The starting design was a nanobody set against several strands and neighbouring loops of an ATP-binding protein from Eubacteriales, possibly a single domain of that protein. All structures and binding effects described here came from computation, not measurement.

Target sequence: PLILINFTCDINFSKVNFIKPIDVSSIFDNILDNAIEACDKISNEKIDKYIRIKGTIIKSFFIIKCENSKVNSIKIYKDILLTDKIDKFMHGIGIQSVKSSLEKYNGEILFEDEKNKFMINIYIPLNQNTDSWVD

Starting nanobody: QVQLVESGGGLVQPGGSLRLSCAASRSISSPDIMGWYRQAPGKERESVASHTRRGVTDYADSVKGRFTISRDNAKNTVYLQMNSLKPEDTAVYYCTTFFFPTDRESWGQGTQVTVSS

In silico complex, binder last:
Amino acid sequence: PLILINFTCDINFSKVNFIKPIDVSSIFDNILDNAIEACDKISNEKIDKYIRIKGTIIKSFFIIKCENSKVNSIKIYKDILLTDKIDKFMHGIGIQSVKSSLEKYNGEILFEDEKNKFMINIYIPLNQNTDSWVD
Amino acid sequence: QVQLVESGGGLVQPGGSLRLSCAASRSISSPDIMGWYRQAPGKERESVASHTRRGVTDYADSVKGRFTISRDNAKNTVYLQMNSLKPEDTAVYYCTTFFFPTDRESWGQGTQVTVSS
Repeated sequence: PLILINFTCDINFSKVNFIKPIDVSSIFDNILDNAIEACDKISNEKIDKYIRIKGTIIKSFFIIKCENSKVNSIKIYKDILLTDKIDKFMHGIGIQSVKSSLEKYNGEILFEDEKNKFMINIYIPLNQNTDSWVD
Repeated sequence: QVQLVESGGGLVQPGGSLRLSCAASRSISSPDIMGWYRQAPGKERESVASHTRRGVTDYADSVKGRFTISRDNAKNTVYLQMNSLKPEDTAVYYCTTFFFPTDRESWGQGTQVTVSS
């Protein structure tokens, strides 16, 4: 059978010109690569493979949500304090690169682990200056 | 469902100060974002200040250095200390929250702030 990932992406970039394109690429490439890797580990053809990315502006923040399917075996981490174990699991080069890019913009990243899905939530404040930095 | 209770508005002379507060009713978890918007007559509602659950703040350029947002996560309460008030700050100030897991936002009824000599 086909190894197909159902992918949707809907991102409103209208107010985030302050984010350098290389940082946009670093954030999205890494979260997408992680989501694809998680979907590729699903061998049970009864589990739908999907990745959903949504970027929107809420309450003066640019918010990126990335949701992907995962295998049930990952739920073993549910019985452990999630932030410690998720941080270790996600300490691949990609997630550290995302964190480094977010620090430039006072952003933060949160992880949510549910039975058959994993979510990454990123917050970047829209107002980045106490003075104008021109370059 | 979240109910927002605002207080602290009023009439003040230019250069004066006011402190707004907004308490969110008890919900299962704290809102991810709490903050303040304002709307002057004939204008669109605009963001004033916002505070994430983890302590990241955002301010409109027009209020930086004069307004300070703070948050008490245990009480789900957000405060806005407004100093050096100007007539341009006259508006209805609305408390707002956002709860990320359900994409749910809530708005208060608003409190009037009037800066006039």

Numbering runs sequentially along each chain, not by an antibody scheme. The target's K59 lay among binder residues I33, Y37, T96, F98 and E105. CDR2 covered the target's S60, F61 and E108 and reached N127, while CDR3 extended across the strands towards K65 and N121. Each round edited the incumbent, the best design so far, and was compared with it.

Round 1 tested F100Y in CDR3, where the phenylalanine packed against the target's I63, K65, N121 and Y123. Affinity was expected to stay about the same, and the edit was dropped. Tyrosine touched only K65 and N121, suggesting that the other contacts mattered little.

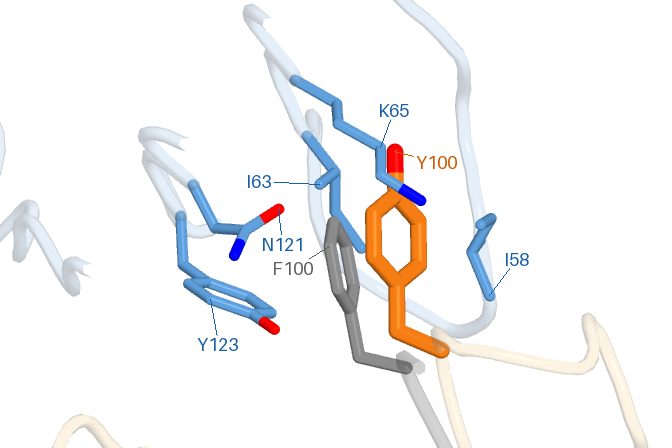
F100Y beside the target's I63, K65, N121 and Y123, with the old side chain in gray, the new one in orange and target residues in blue. Here and below, any dashes link polar atoms that lie close in one sampled model; the text follows the consensus of the predictions, so the two can differ.

Round 2 paired R53K and Y59R in CDR2. R53 grazed the target's L110, and Y59 hydrogen-bonded through its backbone to the target's N127. The pair was expected to leave affinity essentially unchanged and was not kept. K53 found no stable partner, while R59 preserved the backbone bond, which needs no particular side chain. A hydrogen bond to the target's S60 passed from binder S50 to S47.

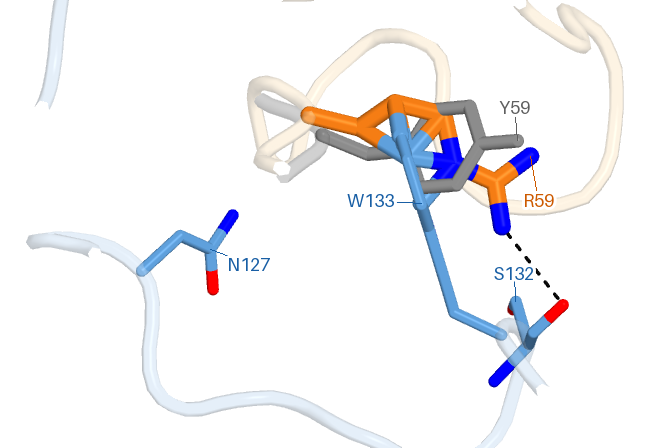
Y59R near the target's N127, S132 and W133.

Round 3 combined F98W and E105D in CDR3. F98 lay against the target's I58 and K59, and E105 formed a salt bridge with that lysine. Together the edits were expected to enhance affinity, and both entered the incumbent. W98 additionally reached the target's I63 and Y123, D105 kept the salt bridge, and binder D58 gained contacts with the target's F61 and the backbone of L126. The larger ring plausibly covered more hydrophobic surface, although neither edit was tested alone.

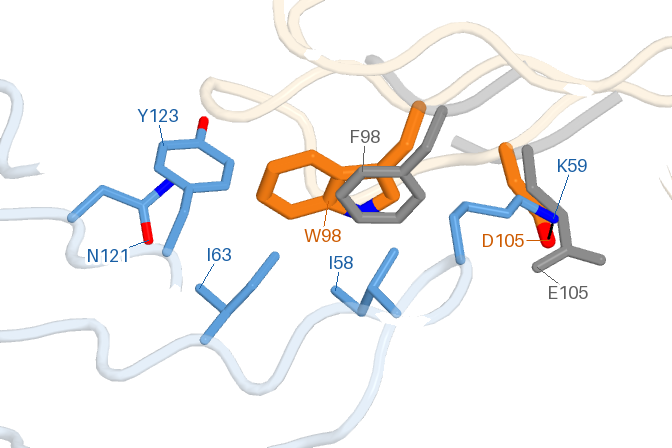
F98W and E105D with the target's I58, K59, I63 and Y123.

In round 4, P101R replaced a CDR3 proline that only brushed the target's E112. This was expected to enhance affinity and was carried forward. Arginine packed against E112 and formed salt bridges with it and with the target's E114. A long, positive side chain probably suited this acidic patch, which proline could hardly reach.

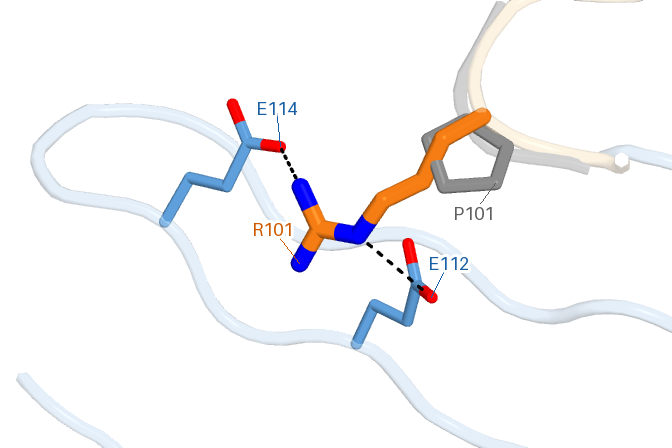
P101R beside the target's E112 and E114.

Round 5 introduced F100M and R101N. In the incumbent, F100 touched the target's K65, E112, M119 and N121, and R101 bridged to E112 and E114. Little change in affinity was expected, so the incumbent stayed. M100 touched only N121, N101 had no lasting contact, and some CDR2 contacts disappeared. These losses did not explain the even result: either methionine compensated, or the salt bridges mattered less than round 4 implied.

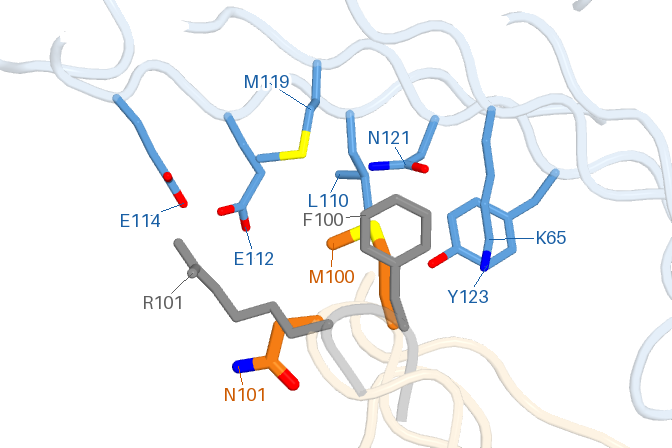
F100M and R101N near the target's K65, E112, E114 and N121.

Round 6 made the edits I33P and Y59P. I33, in CDR1, nestled against the target's K59, F61 and Y123, while binder Y59 had its backbone bond to the target's N127. The combination was expected to reduce affinity sharply and was discarded. No reliable binding arrangement emerged. Proline restricts the backbone and lacks an amide hydrogen, so either edit could have distorted the binding surface.

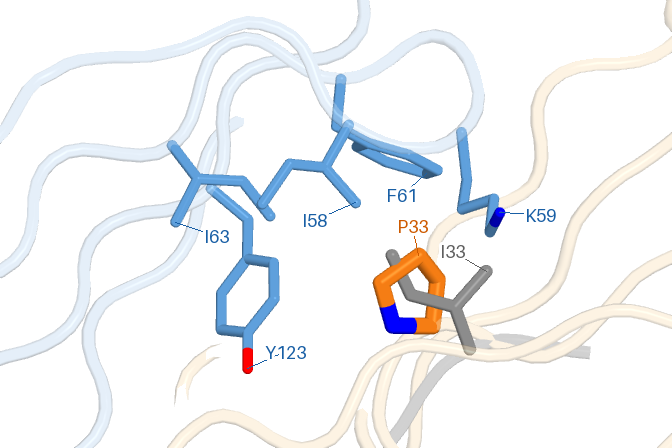
I33P with the target's K59, F61 and Y123.

Round 7 turned to T52Y in CDR2, where threonine rested on the target's F61 and hydrogen-bonded to E108. Tyrosine was expected to reduce affinity greatly, leaving the incumbent in place. The variant could not be positioned on the target with confidence. Most likely the ring was too large for the space beside F61.

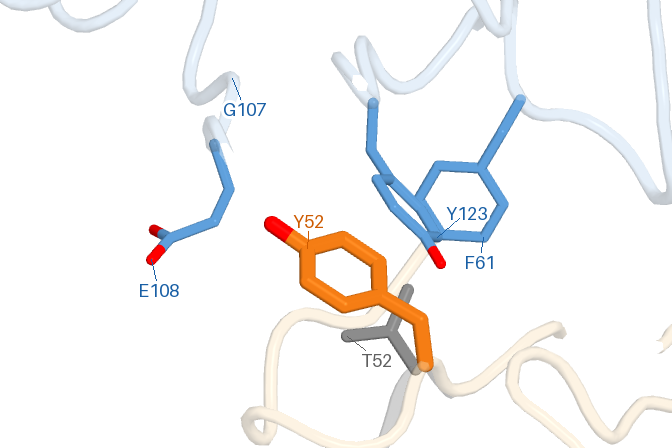
T52Y among the target's F61, E108 and Y123.

The edit in round 8 was R53D, at the arginine that skimmed the target's L110. It was expected to reduce affinity and was rejected. Aspartate brought a negative charge close to the target's E108, so repulsion was the likely cause. Even a position with little direct contact can feel nearby charges.

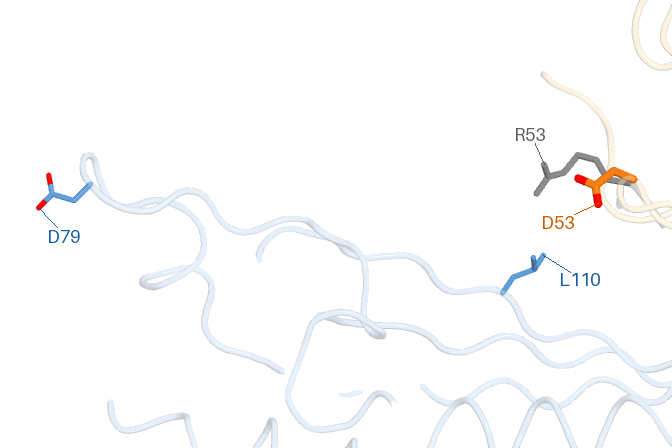
R53D near the target's D79 and L110.

Round 9 examined T97R, at a CDR3 residue in only glancing contact with the target's K59. The change was expected to reduce affinity and was not adopted. Arginine remained just as peripheral, and binder Y59 lost its backbone bond to the target's N127. That bond had also vanished in round 5 without a net penalty, so the contacts offered no clear explanation.

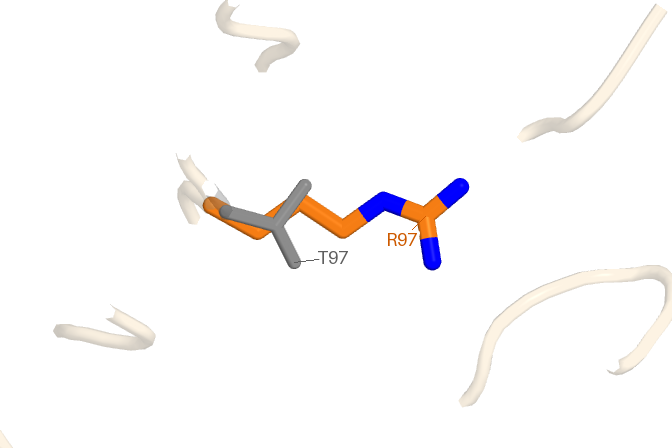
T97R, with no target residue close enough to be drawn.

In round 10, T52A shortened the threonine that contacted the target's F61 and E108. Affinity was expected to hold roughly steady, and threonine was retained. Alanine gave up the hydrogen bond but packed against the target's F61 and Y123. Elsewhere, binder D103 gained a salt bridge to the target's K54, and the Y59 backbone bond was lost. Read alongside T52Y, this suggested that small size mattered more than the hydroxyl.

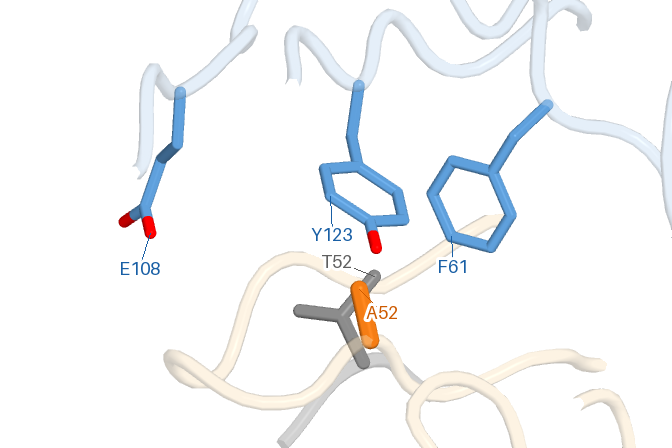
T52A with the target's F61, E108 and Y123.

Round 11 tested R53K alone, again at the residue grazing the target's L110. No appreciable shift in affinity was expected, and the incumbent stood. Lysine made no persistent contact, and binder Y59 again lost its backbone bond. Keeping the positive charge presumably avoided the repulsion inferred for aspartate.

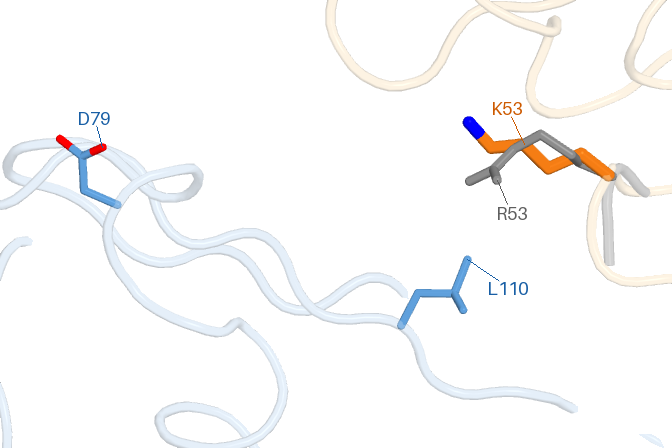
R53K near the target's D79 and L110.

Round 12 applied I33D to the isoleucine lying against the target's K59, F61 and Y123. This edit was expected to reduce affinity severely and was set aside. It yielded no dependable model of the complex. Despite the nearby lysine, the site probably required hydrophobic packing, since burying a carboxylate against aromatic rings means stripping away its water at considerable cost.

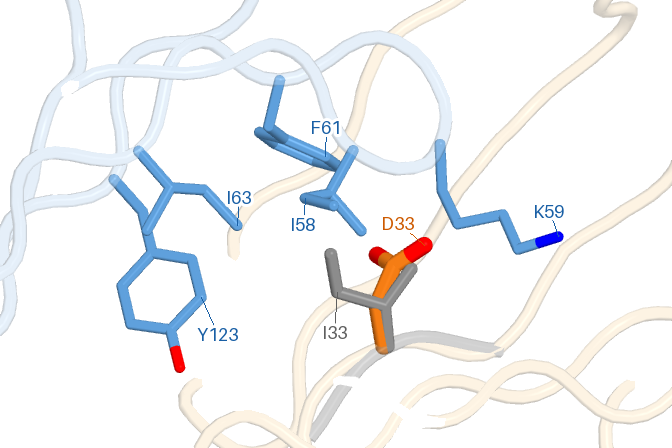
I33D laid onto the incumbent's pose, with the target's K59, F61 and Y123.

Round 13 tested S50P in CDR2. The serine hydrogen-bonded to the target's S60 and the backbone of K59, and touched F61. Proline was expected to reduce affinity, so serine stayed. P50 packed against K59 and F61 but made neither hydrogen bond. Binder D58 also lost hydrogen bonds to the target's L126 and N127, although binder D61 gained one to N127. The new contacts apparently could not make up for the disrupted polar network.

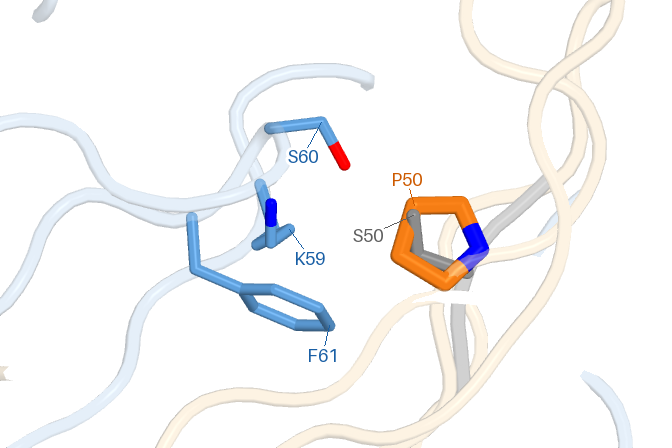
S50P against the target's K59, S60 and F61.

Round 14 joined T96R and F100E in CDR3. T96 packed against and hydrogen-bonded to the target's K59, while F100 lay on K65, E112, M119 and N121. The pair was expected to reduce affinity substantially, and neither edit was kept. No trustworthy placement was found. Arginine could have crowded and repelled the target's K59, and glutamate could have been repelled by E112, but their effects could not be separated.

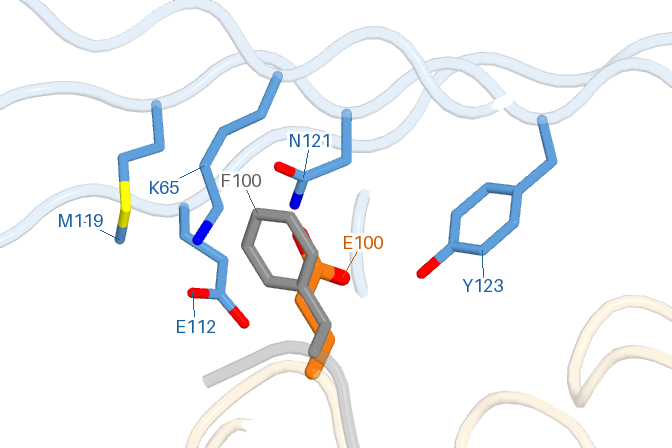
F100E laid onto the incumbent's pose, near the target's K65, E112, M119 and N121.

In round 15, T96V exchanged the hydroxyl of the threonine bonded to the target's K59 for a methyl group. The exchange was expected to reduce affinity and was dropped. Valine still touched K59 but could not hydrogen-bond, and binder W98 lost its contact with that lysine. Because valine and threonine are nearly the same shape, the hydroxyl was probably what counted.

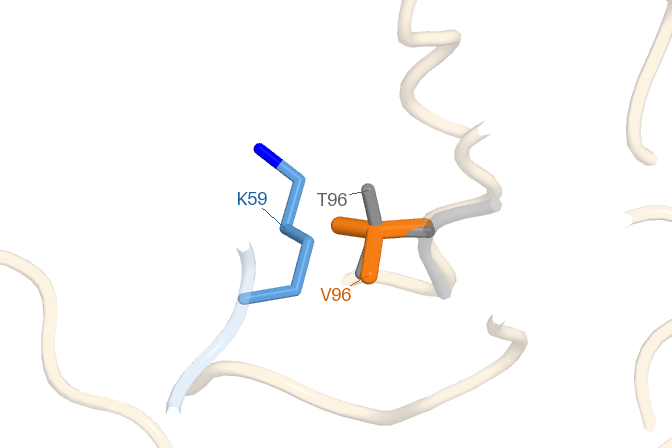
T96V beside the target's K59.

Round 16 tried R53L at the arginine on the fringe of the target's L110. Leucine was expected to make little difference to affinity, and the incumbent remained. It formed no regular contact with the target. The position thus seemed not to need a positive charge, although a negative one was unfavourable.

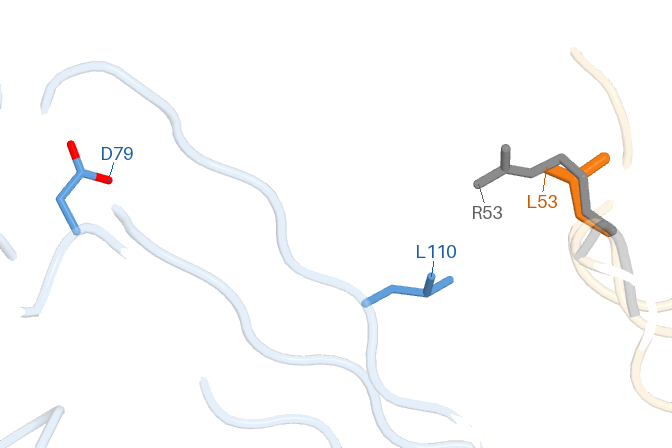
R53L near the target's D79 and L110.

Round 17 combined T52F and R101L, changing the threonine beside the target's F61 and E108 and the arginine paired with E112 and E114. The variant was expected to reduce affinity steeply and was discarded. Its position on the target remained unresolved. The resemblance to T52Y pointed to crowding at binder position 52, but losing the arginine may also have contributed.

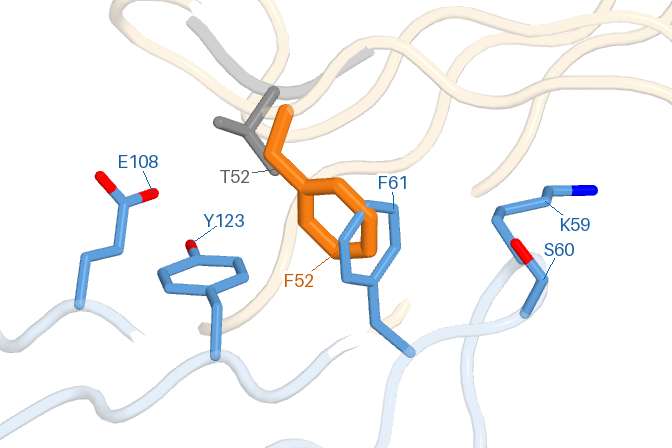
T52F laid onto the incumbent's pose, with the target's F61, E108 and Y123.

Round 18 made the edit F100I, at the ring resting on the target's K65, E112, M119 and N121. Isoleucine was expected to enhance affinity and joined the incumbent. It touched only K65 and N121, and binder W98 lost contact with the target's Y123. Tyrosine had made the same contacts in round 1 without benefit, so contacts alone did not explain the gain. A compact, branched side chain may have suited the loop better.

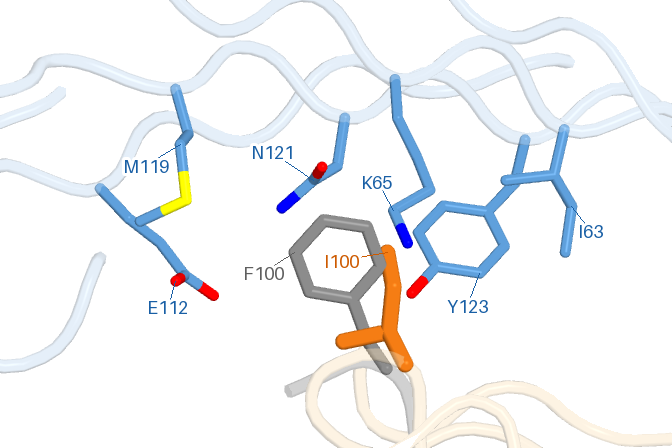
F100I with the target's K65, E112, M119 and N121.

The best design overall carried F98W, F100I, P101R and E105D. Its interface was modelled with confidence, and the edits together were expected to enhance affinity greatly over the start.

Final nanobody: QVQLVESGGGLVQPGGSLRLSCAASRSISSPDIMGWYRQAPGKERESVASHTRRGVTDYADSVKGRFTISRDNAKNTVYLQMNSLKPEDTAVYYCTTWFIRTDRDSWGQGTQVTVSS

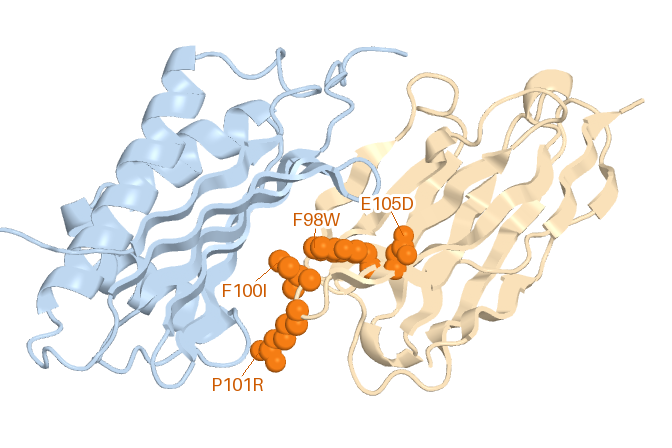
The whole final complex, with the target in pale blue, the binder in pale orange and the side chains that differ from the start as orange spheres.

The predictions favoured a binder that surrounded the target's K59 and covered F61. This meant hydrophobic isoleucine at binder position 33, hydrogen-bonding serine at 50 and threonine at 96, and a small residue at 52. Tryptophan at 98, over the target's I58 and I63, and aspartate at 105, paired with K59, were favoured as a pair. Isoleucine did best at binder position 100, and arginine at 101 suited the target's E112, although its salt bridges were not shown to be essential. Binder D58 held the target's S60 and the loop around N127, but was never varied.

The predictions argued against a negative charge at binder position 33 or 53, an aromatic ring at 52, proline at 50, valine at 96 and arginine at 97, as well as the pairs I33P with Y59P and T96R with F100E. Fit and matching chemistry appeared to matter more than the sheer extent of contact.